Designing a minibinder against 1,4-dihydroxy-2-naphthoyl-CoA hydrolase

The site on this cyanobacterial 1,4-dihydroxy-2-naphthoyl-CoA hydrolase poses a mixed chemical problem. A β-strand edge offers backbone hydrogen bonds, while the helices and loops beside it combine aromatic, aliphatic and charged side chains. A binder has to cover the oily surfaces without stranding polar groups away from water. The structures and binding effects described here are a prediction model's presumably reasonable guesses, and none has been measured.

Target sequence: MSFTYNRTVRFQDTDAAGVVYFANVLGICHEAYEESLEASSINLKDFFTNPSVAFPIVHASVDFLRPMFVGDKLLISLIPQKIGVEKFEITYEVTVAEVVVAKAITRHVCIDASSRSKQELPDEIVQWLETNRRDAEGAERRRSREIM

Starting binder, 70 residues: MRLLRSEQVGDYLVEIWQDGEDIIAVITYIEDPELNVIIKYRNEEMYKKHEPRLFNEGDLVELFDWRRAQ

Predicted complex (target, then binder):
Amino acid sequence: MSFTYNRTVRFQDTDAAGVVYFANVLGICHEAYEESLEASSINLKDFFTNPSVAFPIVHASVDFLRPMFVGDKLLISLIPQKIGVEKFEITYEVTVAEVVVAKAITRHVCIDASSRSKQELPDEIVQWLETNRRDAEGAERRRSREIM
Amino acid sequence: MRLLRSEQVGDYLVEIWQDGEDIIAVITYIEDPELNVIIKYRNEEMYKKHEPRLFNEGDLVELFDWRRAQ
Repeated sequence: MSFTYNRTVRFQDTDAAGVVYFANVLGICHEAYEESLEASSINLKDFFTNPSVAFPIVHASVDFLRPMFVGDKLLISLIPQKIGVEKFEITYEVTVAEVVVAKAITRHVCIDASSRSKQELPDEIVQWLETNRRDAEGAERRRSREIM
Repeated sequence: MRLLRSEQVGDYLVEIWQDGEDIIAVITYIEDPELNVIIKYRNEEMYKKHEPRLFNEGDLVELFDWRRAQ
């Protein structure tokens, strides 16, 4: 199965309009990304404070299909995919009661943390990408068989 | 697609496009356009709720600080 993360929308996630603001959607998706790294035994402190390598987000997109309100029980699924020797993307799908309410994409570039030059993805990250891609492919094959 | 609004807000170029009923906000860091965020709203009502923050420099700075490893 693709990696999933359960998250209840809290009051602090909503704005004056009573709905989740787009930056908060990206923040919630980032929680799922962190949980996925940790599930693959990647230590988050070591990862995000590494003095040699970093994976900044250079592009994000969010597609709002329906508003999200405090108390909504979100299920966030993510599928990471290598898109180059130094880049990967994560595709997120956010559902409430089996209805897709938002989709997001983040693009990450591996850089030398000091020079900020692009560099090749380390093996640990390639393994994380492959593990999560294989799990997502298994889920897709099962869904295709169920449609027919 | 039709451009509705284009404005520089601090170090960012904010463009609002209409594509049918969809409103698309494209926000680009001027000095490195590879750094960008795209938000798609299904209608004008959804967009209008967020519009003030899309044109607020502090909110854009926070948006681009995605708690990423630098």

In the starting model, the binder's fourth strand pairs with target residues 58 to 64, and its two helices lie against the neighbouring surface. Each candidate is made from the working design, the best so far, and compared with it. Mutations are always in the binder, and residues belong to the binder unless identified as the target's.

Candidate 1. K49D changes a first-helix lysine that rests on target A17, and R68L changes a second-helix arginine that grazes target P56. If both mutations are made, the binder is predicted to bind better, and this becomes the working design. D49 touches target A17 and V19, L68 has no lasting contact, and Q70 gains target P56. Removing two long, positive side chains may let the helices settle, but their separate contributions are unknown.

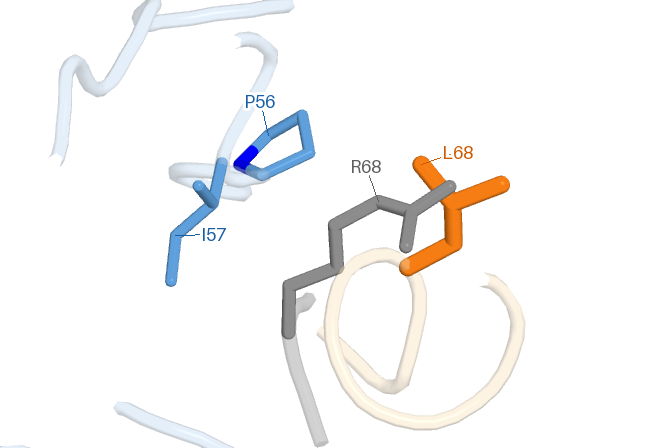
R68L near target P56 and I57, with the old binder laid onto the new pose, the old side chain gray, the new one orange and target residues blue. Each close-up shows one of several predicted models, with close polar atoms joined by dashes; the text goes by what most predictions agree on, which may be fewer bonds.

Candidate 2. W66M replaces a tryptophan lying against target G27, H30 and I57. Q70D replaces the terminal glutamine, which touches target F48, F55 and P56 and hydrogen-bonds to that F55's backbone. The variant is predicted to be neither stronger nor weaker, so the working design stays. M66 reaches target L26, D70 has no stable partner, and R53 adds target F22. The lost contacts are apparently dispensable or compensated.

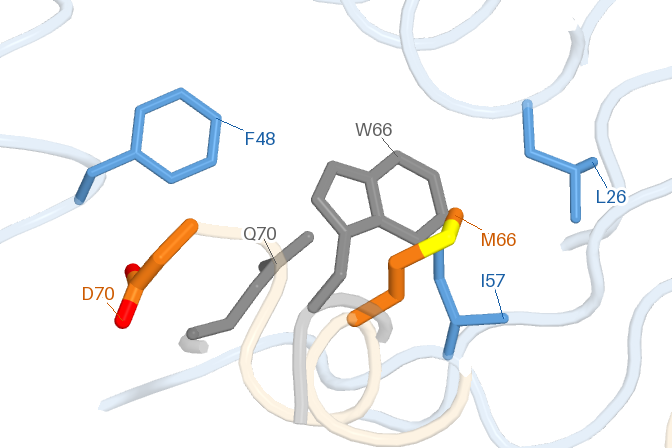
Q70D and W66M with target L26, F48 and I57, the old binder laid onto the new pose.

Candidate 3. I39K alters a strand residue touching target F22 and F64, and H50L alters a helix residue touching both of those and target Y21. In their presence, modelled binding appears greatly diminished, and the pair is dropped. Both new side chains keep target F22 but lose F64. Placing a charged lysine against aromatic rings is a plausible cause, although H50L may share the cost.

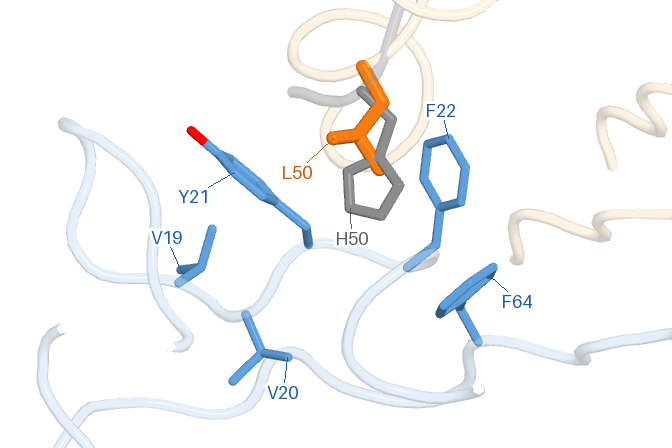
H50L with target V19, V20, Y21, F22 and F64.

Candidate 4. L35F enlarges a strand residue resting on target V58, and L68V shortens one with no regular target contact. With these mutations, the binder is expected to bind about equally well, and neither is kept. F35 still meets target V58, V68 remains uninvolved, and E34 gains a salt bridge to target K118. The larger ring finds no additional partner, which may be why it brings no evident benefit.

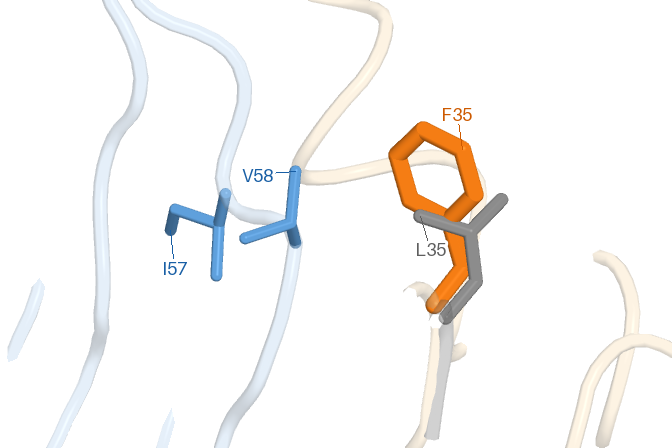
L35F with target I57 and V58.

Candidate 5. Y41L removes a ring that lies against target F64, and L54H replaces a leucine touching target F22. This variant is the weaker binder in the prediction and is set aside. L41 still reaches target F64, but H54 only brushes target Y21. The binder shifts, bringing its own F55 onto target F22, while M46, H50 and R53 each lose a contact. A smaller residue at 41 and a more polar one at 54 could both loosen the fit around the target's rings.

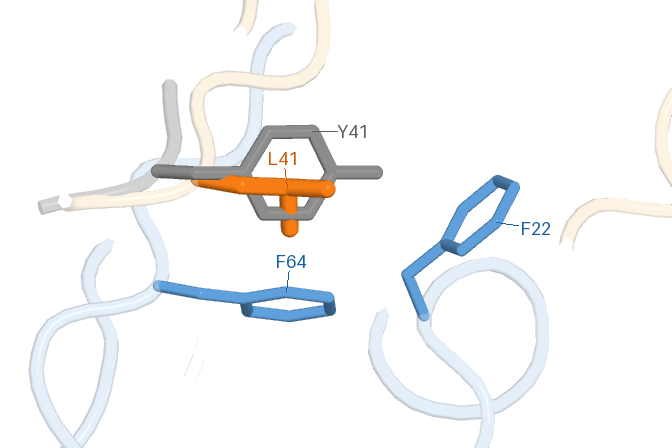
Y41L with target F22 and F64.

Candidate 6. H50D replaces the histidine against target Y21, F22 and F64, while Q70N shortens the glutamine beside target F48, F55 and P56. Predicted binding appears unaffected, and the working design is unchanged. D50 keeps target Y21 and F22, loses F64 and sits near the like charge of target D15. N70 makes only glancing contacts. The contacts do not explain this tolerance, but it suggests that losing target F64 at position 50 is not enough to account for candidate 3.

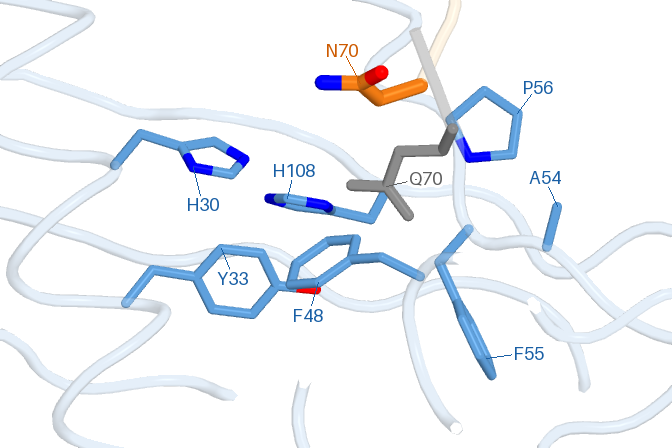
Q70N with target H30, Y33, F48, A54, F55, P56 and H108.

Candidate 7. D49E lengthens the acid touching target A17 and V19, and Q70S trims the glutamine that bonds to the backbone of target F55. If both are made, the binder is expected to bind about as well as before, so they are not carried forward. E49 skims target V19, and S70 skims target F55, P56 and I57. R53 gains a salt bridge to target D15, while M46 loses target P67. Three different replacements now suggest that Q70 contributes little in this design.

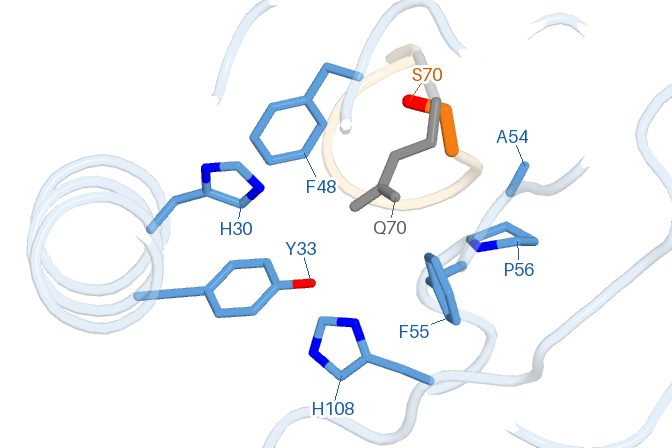
Q70S with target H30, Y33, F48, A54, F55, P56 and H108.

Candidate 8. R42Y replaces a loop arginine that forms a salt bridge with target D63 and touches target L65. L68S makes a residue with no steady target partner small and polar. The variant is predicted to be the weaker binder and is discarded. Y42 keeps target L65 and trades the salt bridge for a backbone hydrogen bond with target F64, while S68 stays clear of the target. The tyrosine may fit poorly, or serine may destabilize the second helix; the contacts do not settle it.

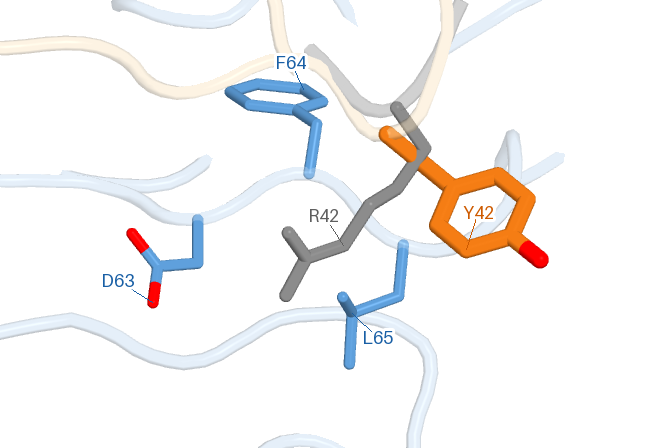
R42Y with target D63, F64 and L65.

Candidate 9. N36L changes a strand residue that pairs with the backbone of target V58 and A60 and hydrogen-bonds to target H59. L63V shortens a helix residue touching target F22 and A23. With this pair, computed binding appears diminished, and the working design stands. L36 touches target H59 without bonding to it and keeps only the A60 backbone pairing, while V63 keeps only target F22. V37 loses target A60, and R42 loses its salt bridge. Frayed strand pairing is a likely cause, possibly compounded by the shorter valine.

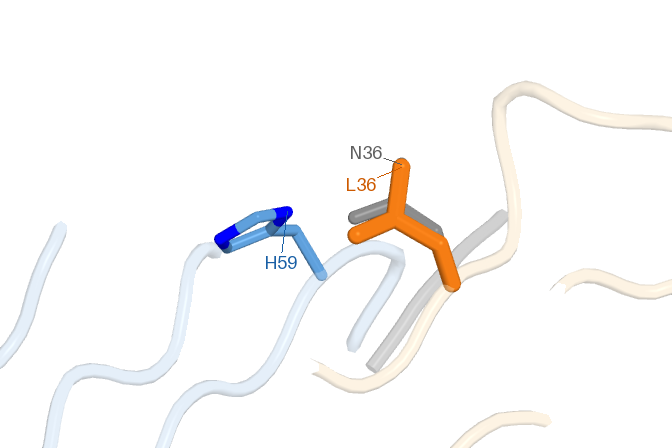
N36L with target H59.

Candidate 10. K40Q neutralizes a residue that pairs with the backbone of target V62 and F64 and touches target D63. R53Q neutralizes one resting on target Y21. With both made, the binder is predicted to bind equally well, and neither is adopted. Q40 preserves the lysine's contacts, as suits a position that works largely through its backbone. Q53 keeps target Y21, adds F22 and hydrogen-bonds to target D15, perhaps offsetting contacts lost by M46 and Q70.

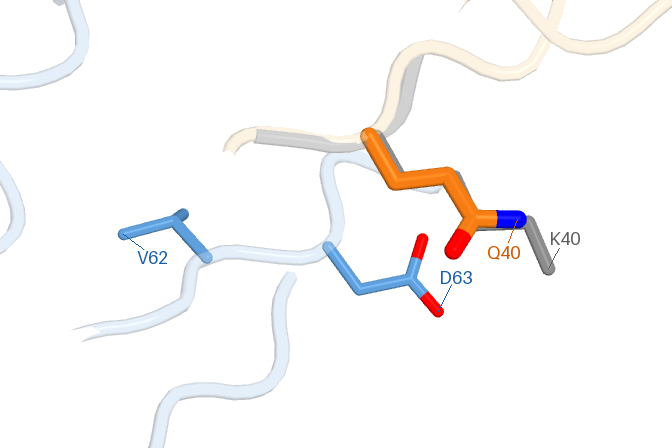
K40Q with target V62 and D63.

Candidate 11. V37K replaces the strand valine on target A60, and D49V replaces the aspartate by target A17 and V19. The resulting variant is modelled as the weaker binder and is not kept. Both new residues make only faint contact with those partners. M46 loses target L65 and Q70 loses target P56, although E34 gains salt bridges to target K87 and K118. Lysine probably suits the small nonpolar contact poorly, and valine is unfavorable in a helix, so either could contribute.

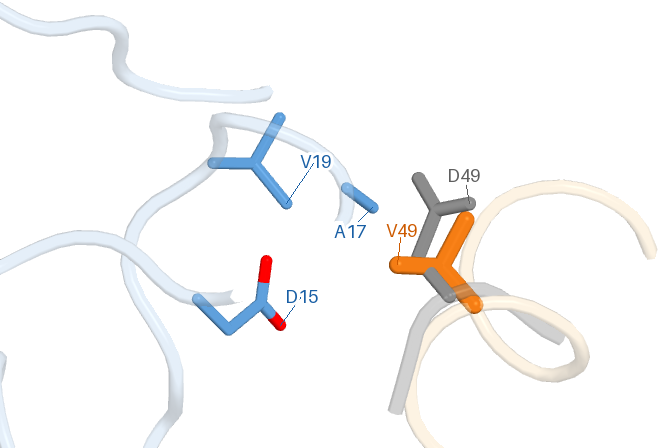
D49V with target D15, A17 and V19.

Candidate 12. M46K replaces a methionine spread across target F64, L65, R66 and P67, and L63F enlarges the leucine on target F22 and A23. In their presence, predicted binding appears diminished, and the pair is dropped. K46 only grazes target V19 and V20, and F63 moves to target L26. The binder repositions, with L68 reaching target I57 and V58 but H50 losing all three aromatic partners. Added charge at 46 or added bulk at 63 could be displacing the helices.

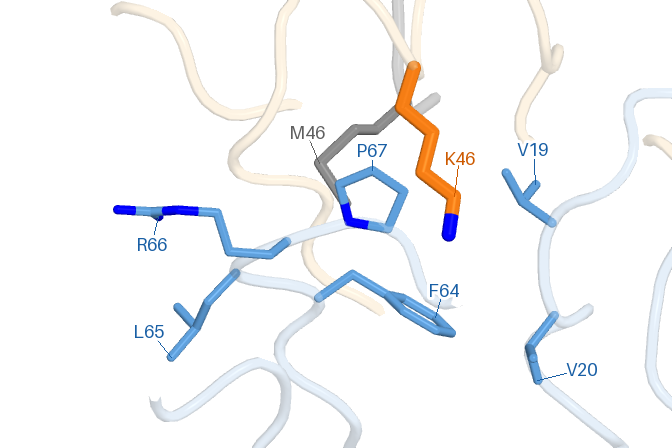
M46K with target V19, V20, F64, L65, R66 and P67.

Candidate 13. W66M again replaces the tryptophan on target G27, H30 and I57. R67M replaces an arginine that touches target I57 and V58 and hydrogen-bonds to the I57 backbone. If both are made, the binder is predicted to bind far better, and this becomes the working design. M66 has no persistent contact. M67 keeps the backbone-to-backbone bond with target I57 and lies against I57 and H59, while Q70 gains target I57 and a hydrogen bond to target H30. Since W66M brought no net gain in candidate 2, R67M is the likelier contributor, perhaps because an uncharged chain fits this partly oily strand better.

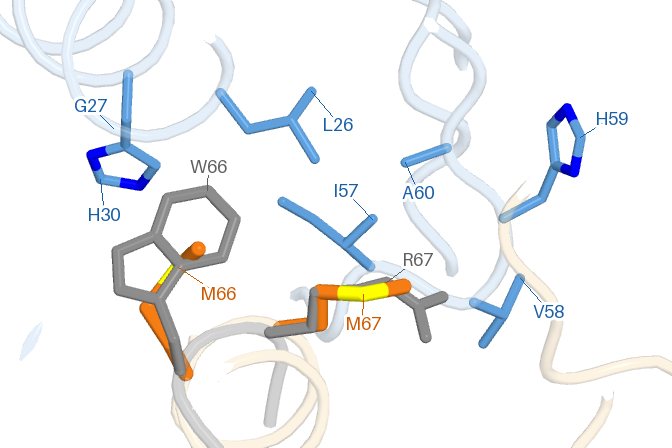
R67M and W66M with target L26, G27, H30, I57, V58, H59 and A60.

Candidate 14. L35F revisits the leucine on target V58, and L54P replaces the helix leucine on target F22. This variant is predicted to be much the weaker binder and is discarded. F35 keeps target V58, but P54 has no lasting contact, and H50 loses target Y21 and F22. New hydrogen bonds from R42 to target F64 and from D59 to target Y21 evidently do not compensate. L35F was tolerated in candidate 4, so suspicion falls on proline, which can distort a helix as well as remove the leucine's contact.

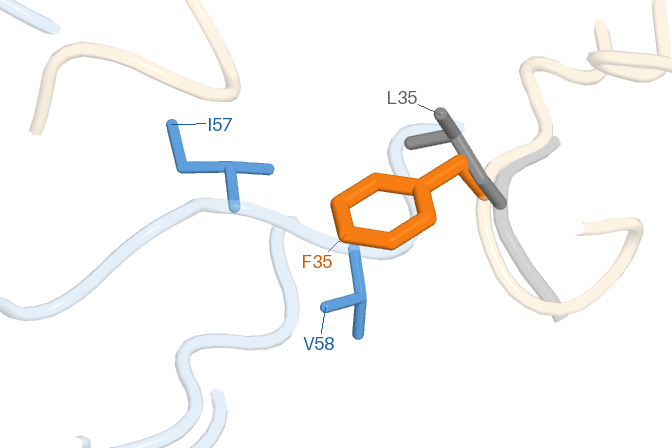
L35F with target I57 and V58.

Candidate 15. H50Q replaces the histidine against target Y21, F22 and F64, and M66W restores tryptophan where methionine has no steady partner. With both present, modelled binding appears enhanced, making this the working design. Q50 keeps all three aromatic contacts and adds hydrogen bonds to the backbone of target V20 and F22. W66 covers target L26, G27, H30 and I57. Glutamine's amide seems able to satisfy backbone groups that leucine and aspartate did not, although the restored ring may also contribute.

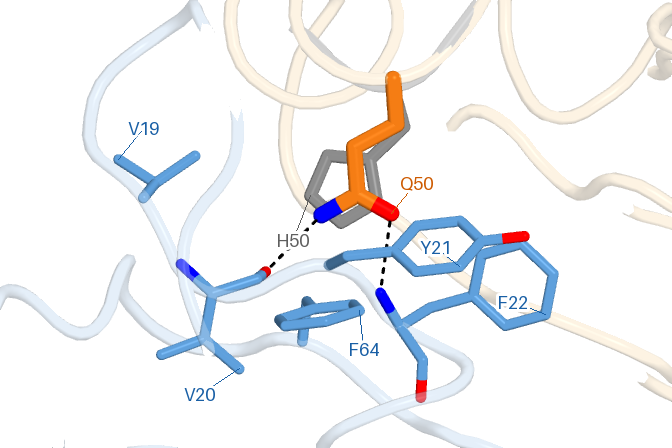
H50Q with target V19, V20, Y21, F22 and F64.

Candidate 16. R42L replaces the arginine that touches target L65 and forms a salt bridge with target D63. D49N neutralizes the aspartate on target A17. If both are made, the binder is expected to bind equally well, so the working design stays. L42 loses both contacts but gains a backbone hydrogen bond with target F64, and N49 keeps target A17. Neither charge seems essential, which makes the lost salt bridge an incomplete explanation for candidate 8.

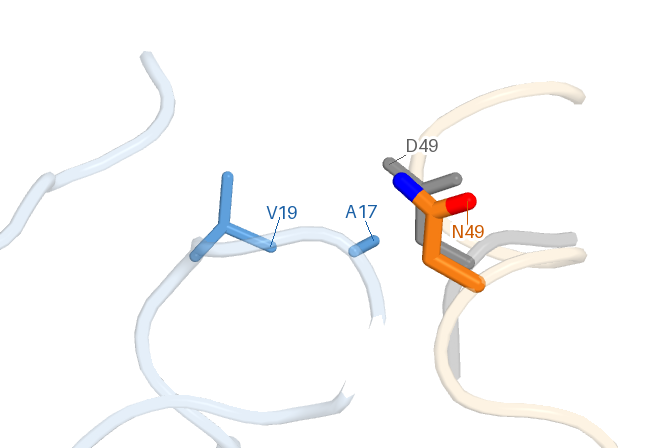
D49N with target A17 and V19.

The best design overall is candidate 15, which carries K49D, H50Q, R67M and R68L. It is predicted to bind far better than the starting design, and its interface is modelled with confidence.

Final binder: MRLLRSEQVGDYLVEIWQDGEDIIAVITYIEDPELNVIIKYRNEEMYKDQEPRLFNEGDLVELFDWMLAQ

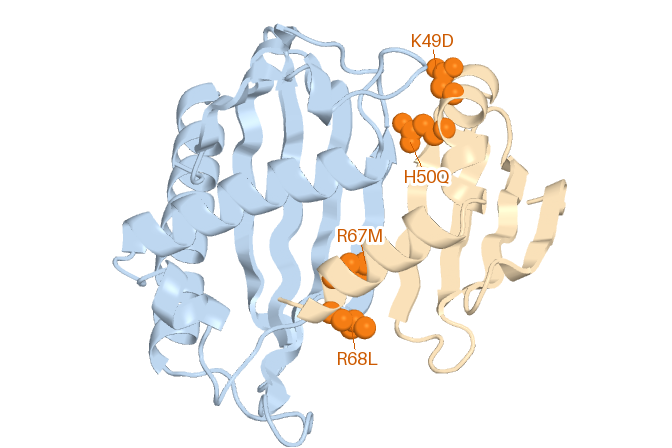
The final complex, with the target pale blue, the binder pale orange and side chains that differ from the start shown as orange spheres.

The predictions favor a binder that pairs with the target's strand through N36, I38 and K40, with N36 also bonding to target H59 and a compact nonpolar residue at 37 meeting target A60. Around target F22 and F64, they favor hydrophobic side chains of the original sizes: I39, Y41, M46, L54 and L63. Glutamine at 50 adds polar bonds to the target's backbone beside those rings. On the second helix, the favored combination is methionine at 67 against target I57 and H59, with tryptophan at 66 over target L26, G27 and H30.

The side chains at 35, 40, 42, 49, 53, 68 and 70 each accept at least one substitution with little predicted effect, and salt bridges are a poor guide to improvement. Because the mutations came in pairs, the cautions are inferences: avoid lysine at the nonpolar positions 37, 39 and 46, histidine or proline at 54, resizing 41 or 63, and changes that fray the strand pairing at 36.